Edits to a minibinder against a Bacteroidota polyketide cyclase

The target is a polyketide cyclase from Bacteroidota, possibly just one domain of it: MTSSKKTRNQKRNPEITIAVTINSQIENAFNYIAPINLMHIFRGNAMIPAIIDTSVKQGWNQAGLQRTVYFGDGSTSRETLLTVDSPTSFSYKNEHFTSKILSSLLKRLEGEWLFIDLENGSTKIEWTYRTIPTNFFARLFVKLVLIKAVHAMLRDAMEIIRHDLETGELEAGTTW

The starting minibinder is: SERRREIRREFRRLLRQINDAIQKGRSVSALRAALRRFLDDNRDDLSEDERDIARGLLDFLAEYEARRRRRRRRQ

Computed backbone of the complex, before any changes:
């Protein structure tokens, strides 16, 4: 075992994991979620602006792709799709925030979706959102002020997704 | 140093108060003023990056308050 275990001498970056079970087949859940229009699920709240557009409208389906995310406050970020392993997982990062507050707080955000087939017509989904703060003050700000608003935003996004998949009222998204 | 540890404790306390106000839907105007005083009082013992975070939080709180006031007017 190497002496470089991360948890031993390292302050943890703030992160959130949301876990839900959705009454939908794993392939259907994956194929709906991975290419979903971010504007449909990230509608903002009192603390975090909505996503209002992205620069890639179709073909968001391959590791290495990049897009610009446009927020309701006029700021942007660059999103990179990091891994795609259909139908079990995908991951991404957001960086290069043009918002003064976000660029001062975050080197990047990382996201990971895991899909587990429960083999009964349902899928367990684990969505992890990791923040990589720029310094100790930024970490405290994220941990003590922002993280709960981020959690609420992710929960709201997941509820929209669950409703869509379980009712079959699917939003036309980016093509996979 | 002890001064830097005190500065960090004070900043943490302000952040907890800010979070509590936000969770309860309360105004953050007084806490924003307290944060401005914190920045002014500790300017020489804060790094440029730390001052940037404090200024960013001031802006964040102003935007939060504006959004809060807009929501209250719609009812």
């Amino acid at each position: 075992m190497t002496s470089s275990k991360k948890t031993r001498n390292q302050k943890r970056n703030p992160e959130i994991t949301i876990a839900v079970t959705i009454n939908s087949q794993i392939e259907n859940a994956f194929n709906y979620i991975a290419p979903i229009n971010l504007m449909h699920i990230f509608r903002g709240n009192a603390m975090i602006p909505a996503i209002i557009d992205t620069s890639v409208k179709q073909g968001w389906n391959q590791a290495g792709l990049q897009r610009t995310v446009y927020f309701g406050d006029g700021s942007t970020s660059r999103e990179t799709l990091l891994t795609v392993d259909s139908p079990t997982s995908f991951s991404y990062k957001n960086e290069h925030f043009t918002s003064k507050i976000l660029s001062s707080l975050l080197k990047r955000l990382e996201g990971e979706w895991l899909f587990i087939d429960l083999e009964n017509g349902s899928t367990k989904i684990e969505w992890t959102y990791r923040t990589i703060p720029t310094n100790f003050f930024a970490r405290l700000f994220v941990k003590l002020v922002l993280i709960k608003a981020v959690h609420a935003m992710l929960r709201d996004a997941m509820e929209i997704i669950r409703h869509d998949l379980e009712t079959g009222e699917l939003e036309a998204g980016t093509t996979w | 140093s002890e001064r830097r540890r005190e500065i960090r404790r004070e900043f943490r306390r302000l952040l907890r108060q800010i979070n509590d106000a936000i969770q309860k839907g309360r105004s953050v105007s007084a806490l924003r003023a307290a944060l401005r005083r914190f920045l002014d009082d500790n300017r020489d013992d804060l790094s440029e990056d730390e001052r940037d975070i404090a200024r960013g939080l001031l802006d964040f709180l102003a935007e939060y308050e504006a959004r809060r006031r807009r929501r209250r007017r719609r009812q």

Every structure and binding outcome here is computed, not measured.

Y64E: a much worse predicted binder than the starting design, which is the current lead. Y64, on the binder's helix 3, only grazes target M47, yet with glutamate there the model cannot place the binder reliably. A charge may suit that greasy neighbor poorly, but so light a contact hardly explains the size of the loss.

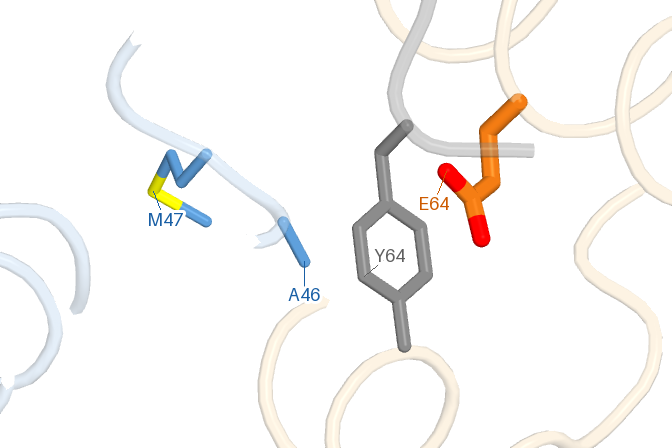
Y64E near target A46 and M47, with the old side chain gray, the new one orange and target residues blue, as in all the close-ups. Only one of the repeated predictions is pictured each time, with dashes for its possible hydrogen bonds; the text goes by what most predictions agree on, which may be fewer bonds.

If F11V and D49I are introduced, the prediction is severely impaired binding. F11 on helix 1 rests against target F137 and L140, while D49 on helix 3 just brushes target N135. The variant has no dependable pose. Valine may be too short to replace the ring, though either edit could be responsible.

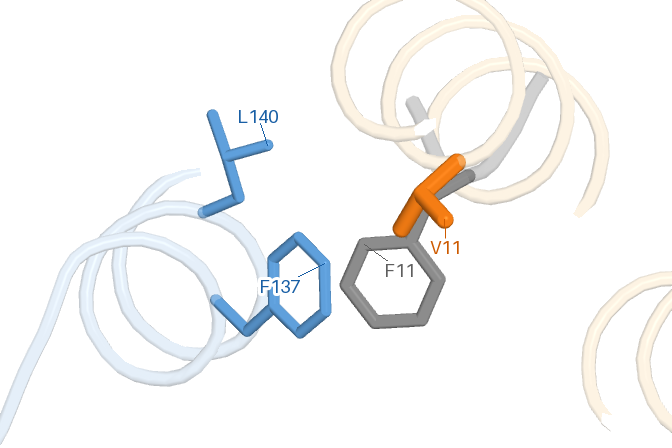
F11V with target F137 and L140.

Given I22R and E50W, the binder will likely bind far worse. R22 on helix 1 still meets target M47, and W50 on helix 3 still meets target F137. Helix 1 adds contacts with target L144 and V145, but binder F38 and L46 lose target F137, and binder F60 loses target L146. Perhaps the bulky tryptophan displaces its neighbors around F137.

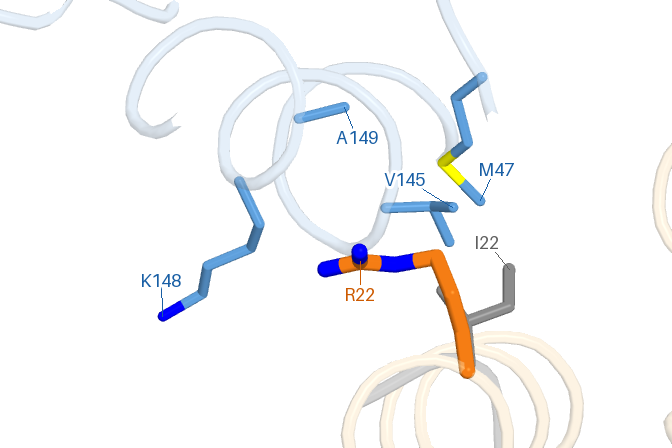
I22R with target M47, V145, K148 and A149.

The short version for I7D, F38M and Y64L: likely much worse binding. I7 on helix 1 and F38 on helix 2 both touch target F137, the former only lightly, and neither replacement holds a steady contact. The binder adopts a different pose, with L64 on F137, whereas Y64 lay by target M47. Thinning the hydrophobic cover around F137 may contribute to the shift.

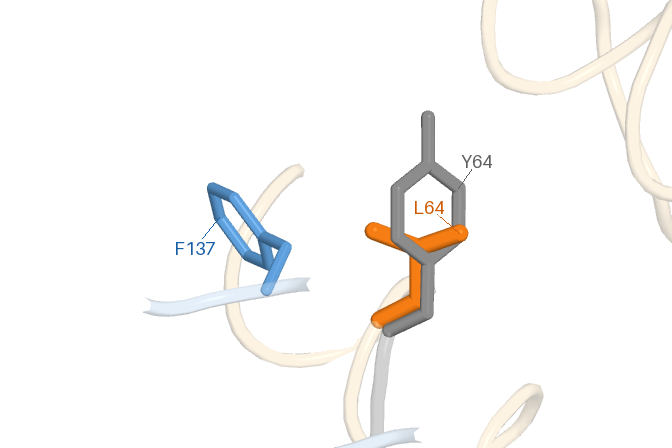
Y64L with target F137, the old binder overlaid on the new pose.

With N19T, I53L and G56E, the predicted interaction loses strength against the current lead. Locally, things look fine. T19 on helix 1 hydrogen bonds to the backbone of target L144, where asparagine only packed. On helix 3, L53 keeps isoleucine's target partners S104, L105, F137 and A138, and E56 reaches target K100, I101 and S104, where glycine hardly met I101. Binder F60 does lose target L146, but the contacts single out no culprit.

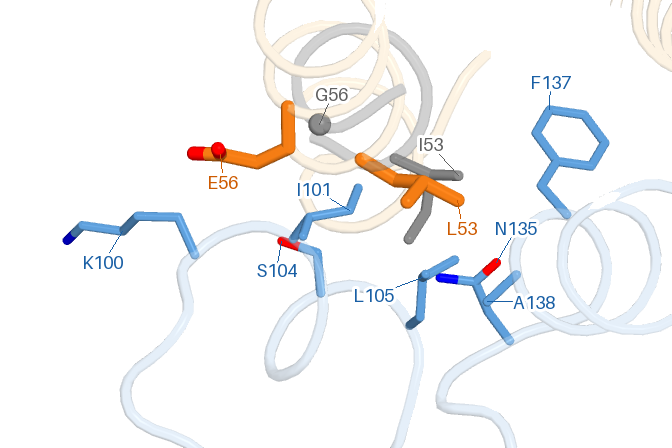
I53L and G56E with target K100, I101, S104, L105, N135, F137 and A138.

I22M with I53Y: a far weaker binder in the model. M22 stays on target M47, and Y53 adds target F141 to isoleucine's partners. Meanwhile, binder F38 comes off target F137 and binder F60 off target L146. One reading is that the large ring props helix 3 away from its best fit, although the methionine could share the blame.

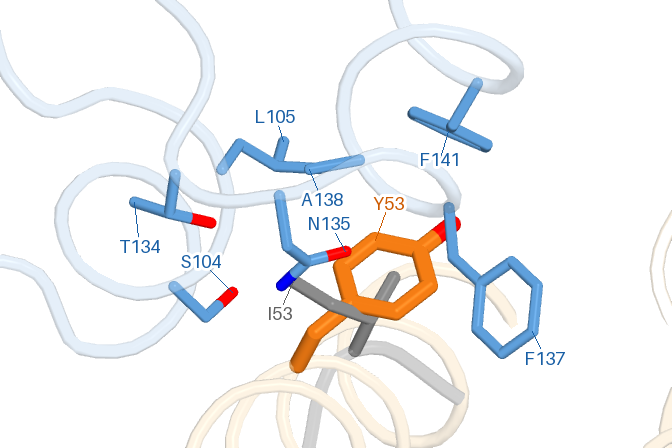
I53Y with target S104, L105, T134, N135, F137, A138 and F141.

If D49G is introduced, the computed verdict is a large impairment. The aspartate's contact with target N135 is marginal, but changing it alone leaves no credible pose. An acidic residue near the start of a helix often stabilizes it, while glycine loosens it, so D49 may matter mainly for the shape of helix 3. That could also explain the earlier variant containing D49I.

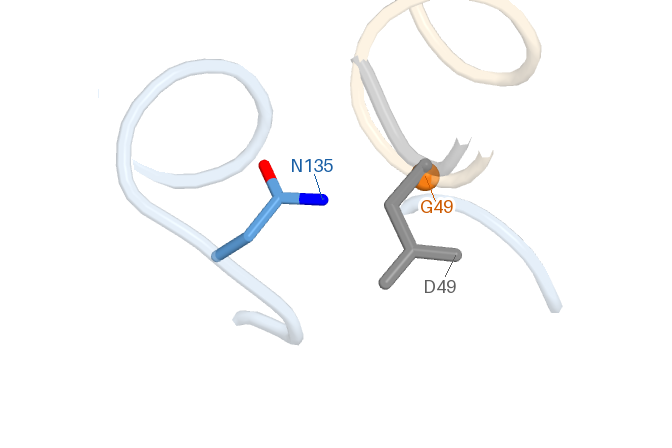
D49G with target N135.

If the binder is given N19S, it will likely bind the target better. Asparagine leaned on target L144, whereas serine hydrogen bonds to that residue's backbone. A small hydroxyl seems well suited to this spot, supplying a polar anchor with little bulk. Threonine made the same bond in a losing variant, where its extra methyl or the accompanying edits may have outweighed it. N19S becomes part of the current lead.

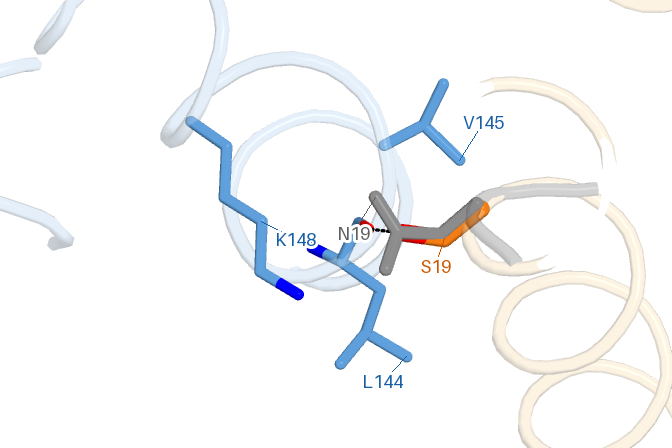
N19S with target L144, V145 and K148.

For L15W, G56I and R67L, the short version is likely much worse binding. L15 on helix 1 nestles among target L140, L144 and V145. On helix 3, G56 and R67 lightly touch target I101 and A46, respectively. No trustworthy complex emerges. Extra bulk at 15 or 56 could hold the surfaces apart, and leucine lacks arginine's hydrogen bonding side chain, but these effects cannot be separated.

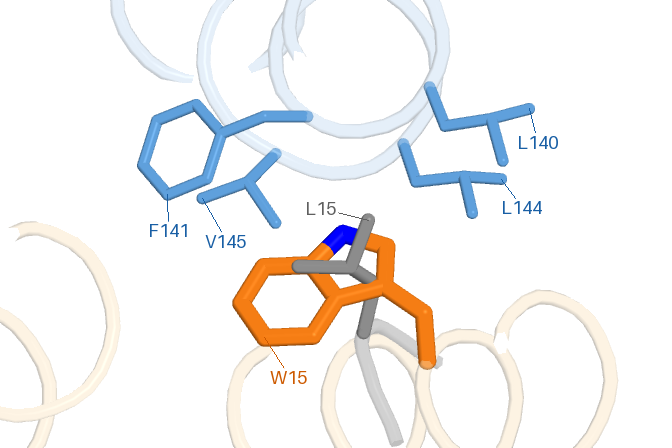
L15W with target L140, F141, L144 and V145.

The D59L variant's interaction is predicted to be weaker than the current lead's. Neither aspartate nor leucine at this helix 3 position holds a steady contact with the target, so the contacts do not explain the drop. The added hydrophobic surface finds no partner.

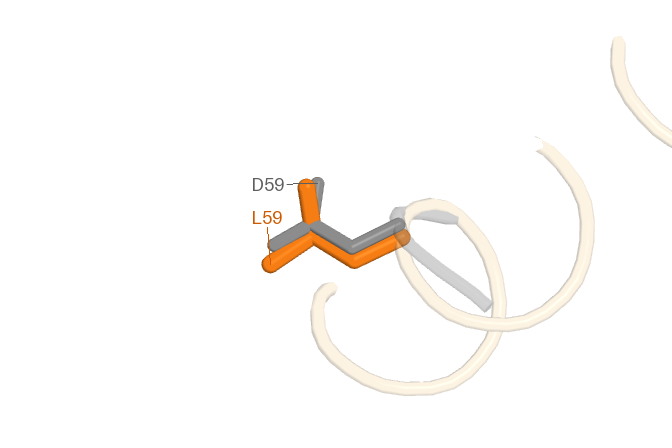
D59L, with no target residue near enough to be drawn.

R16D with I53M: a much worse binder by prediction. R16 on helix 1 lies against target L144, which the shorter aspartate scarcely reaches. M53 retains target L105, F137 and A138 but drops S104. Binder I7 and F60 each pick up a contact, while binder R12, F38 and F60 lose target L140, F137 and L146, respectively. The packing seems to rearrange, possibly because flexible methionine seats helix 3 differently.

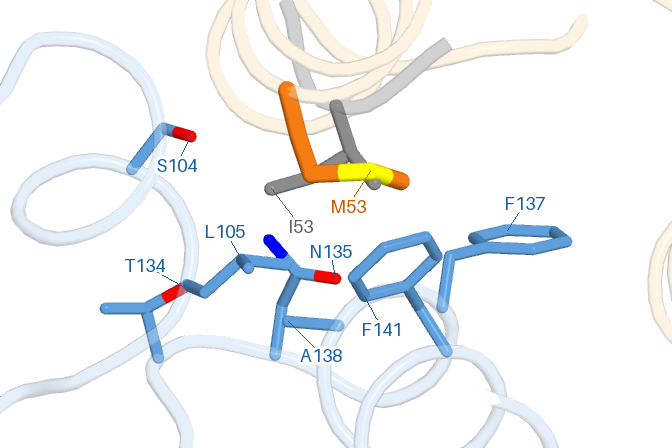
I53M with target S104, L105, T134, N135, F137, A138 and F141.

Introduce R8E, E50K and F60A, and predicted binding is badly impaired. The two charge reversals preserve their contacts, E8 on helix 1 with target F136 and K50 with target F137. The visible damage is on helix 3, where F60 spans target M47, F141, V145 and L146, and alanine manages only a faint touch of F141. That emptied space is the likeliest cause, and a new hydrogen bond from binder D49 to target N135 does not compensate.

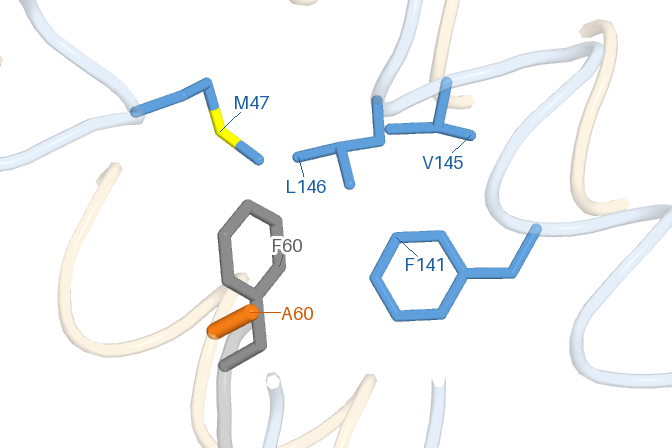
F60A with target M47, F141, V145 and L146.

With F11E, R12E and I18L, the binder will likely bind far less well. All three sit on helix 1, with F11 against target F137 and L140, R12 against L140, and I18 skimming target V145. The model finds no convincing placement. Two carboxylates facing a hydrophobic patch would be costly to strip of water, which seems a likelier cause than the mild leucine swap.

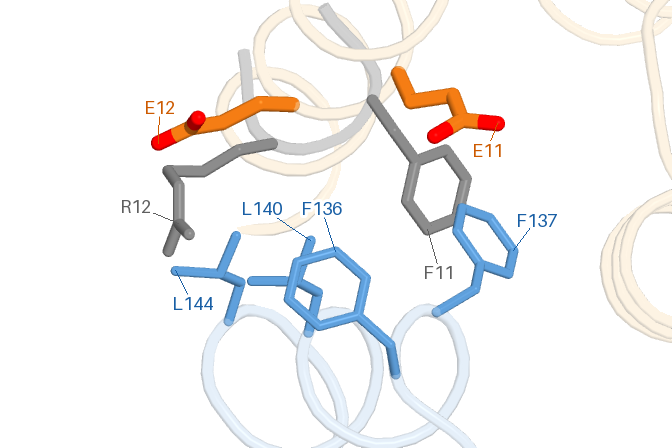
F11E and R12E with target F136, F137, L140 and L144.

In short, S19E with D49T likely means much worse binding. Glutamate cannot normally donate the hydrogen bond that serine gives to the backbone of target L144, and threonine removes the aspartate beside target N135. No reliable pose remains. Since D49G alone has the same effect, position 19 cannot be assigned the blame.

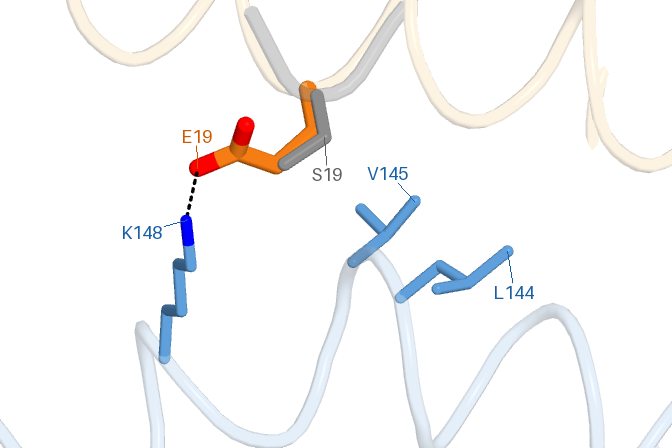
S19E with target L144, V145 and K148.

The interaction made by the I53R and F60W variant is modelled as far weaker than the current lead's. R53 abandons target L105, F137 and A138, keeping S104 and reaching target loop residues T134 and N135. It looks as though the charge turns away from the hydrophobic site toward polar company. W60 trades target V145 for I101, and binder F38 loses target F137. Tryptophan's own effect is unresolved.

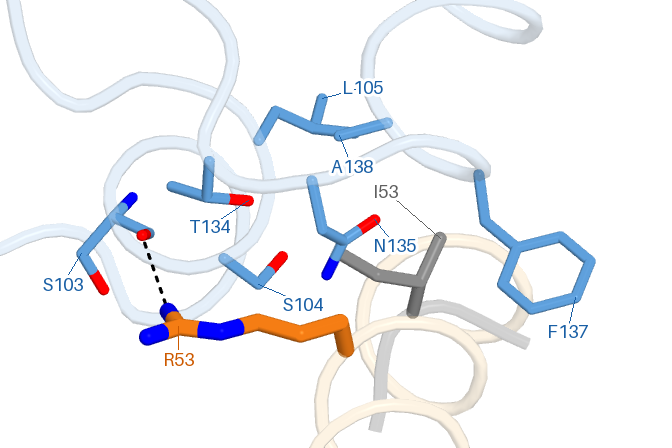
I53R with target S103, S104, L105, T134, N135, F137 and A138.

R8A with F11H: a much poorer predicted binder. Alanine removes the long side chain lying against target F136, and histidine offers target F137 and L140 a smaller, more polar ring. The binder cannot be placed with confidence. Together with the valine and glutamate variants, this suggests that position 11 needs a large nonpolar surface, though none of them isolates it.

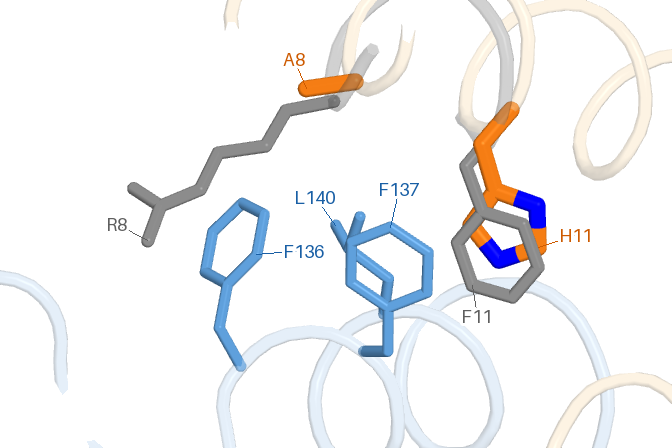
F11H and R8A with target F136, F137 and L140.

If F11W and D52N are introduced, the computed verdict is improvement. W11 keeps target F137 and L140, reaches target F141, and hydrogen bonds to the backbone of F137. Its indole offers a broad nonpolar face plus an NH donor that phenylalanine lacks. Position 52 on helix 3 has no lasting target contact before or after, so tryptophan is the more plausible contributor, though it is not tested alone. Both edits join the current lead.

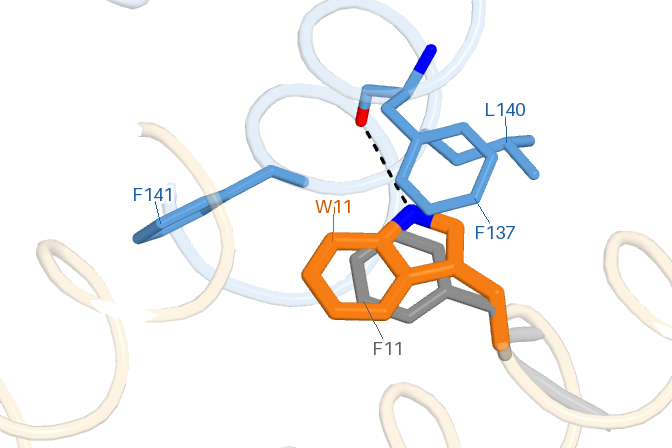
F11W with target F137, L140 and F141.

Given I18V, I53V and G56A, the binder will likely bind the target better. V18 settles onto target V145, which isoleucine only skimmed. V53 gives up target S104 but holds L105, F137 and A138, and A56 packs against target I101. Binder R8 and D59 gain target F137 and I101, respectively, while binder R16 and F38 lose target L144 and F137. Smaller branched side chains may let the helices sit closer, and alanine may stiffen helix 3, but the credit belongs to the set. All three are kept.

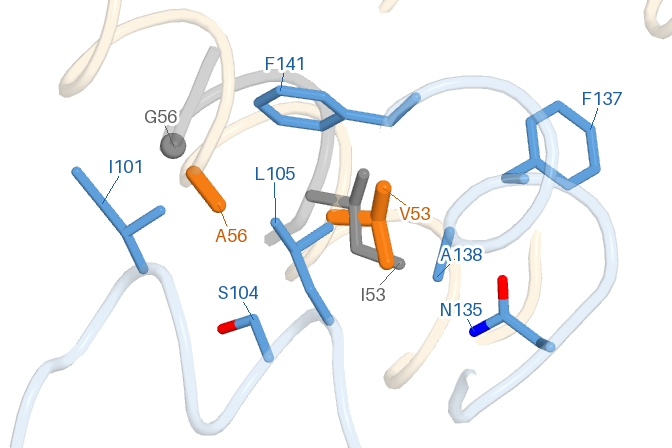
I53V and G56A with target I101, S104, L105, N135, F137, A138 and F141.

The best design overall combines F11W, I18V, N19S, D52N, I53V and G56A. It is predicted to bind far better than the starting design, with a confidently modelled interface: SERRREIRREWRRLLRQVSDAIQKGRSVSALRAALRRFLDDNRDDLSEDERNVARALLDFLAEYEARRRRRRRRQ

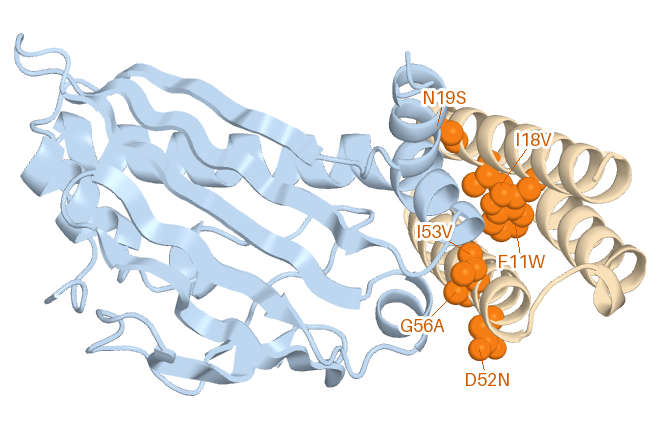
The whole final complex, with the target pale blue, the binder pale orange and side chains that differ from the start as orange spheres.

The predictions favor a binder whose helices 1 and 3 cover the target's hydrophobic stretch from F136 to L146, along with its M47, I101 and L105. On helix 1, they favor a large aromatic at 11, with tryptophan in the best design, leucine at 15, compact hydrophobics at 18 and 22, and serine at 19. W11 and S19 add hydrogen bonds to the target backbone at F137 and L144, while R8 and R12 lie against target F136 and L140.

On helix 3, they favor a small branched hydrophobic at 53, alanine at 56 against target I101, leucine at 57 against target F141, and phenylalanine at 60 bridging target M47, F141, V145 and L146. Binder R67 adds a hydrogen bond to the backbone of target A46. D49, D59 and Y64 are worth keeping despite their modest contacts, since a single edit to each lowers predicted binding.

The predictions lean against new charges facing the hydrophobic patch, smaller side chains at 11 or 60, and extra bulk at 15, 53 or 56. Those cautions come mostly from combined edits, so they are less certain for any one position.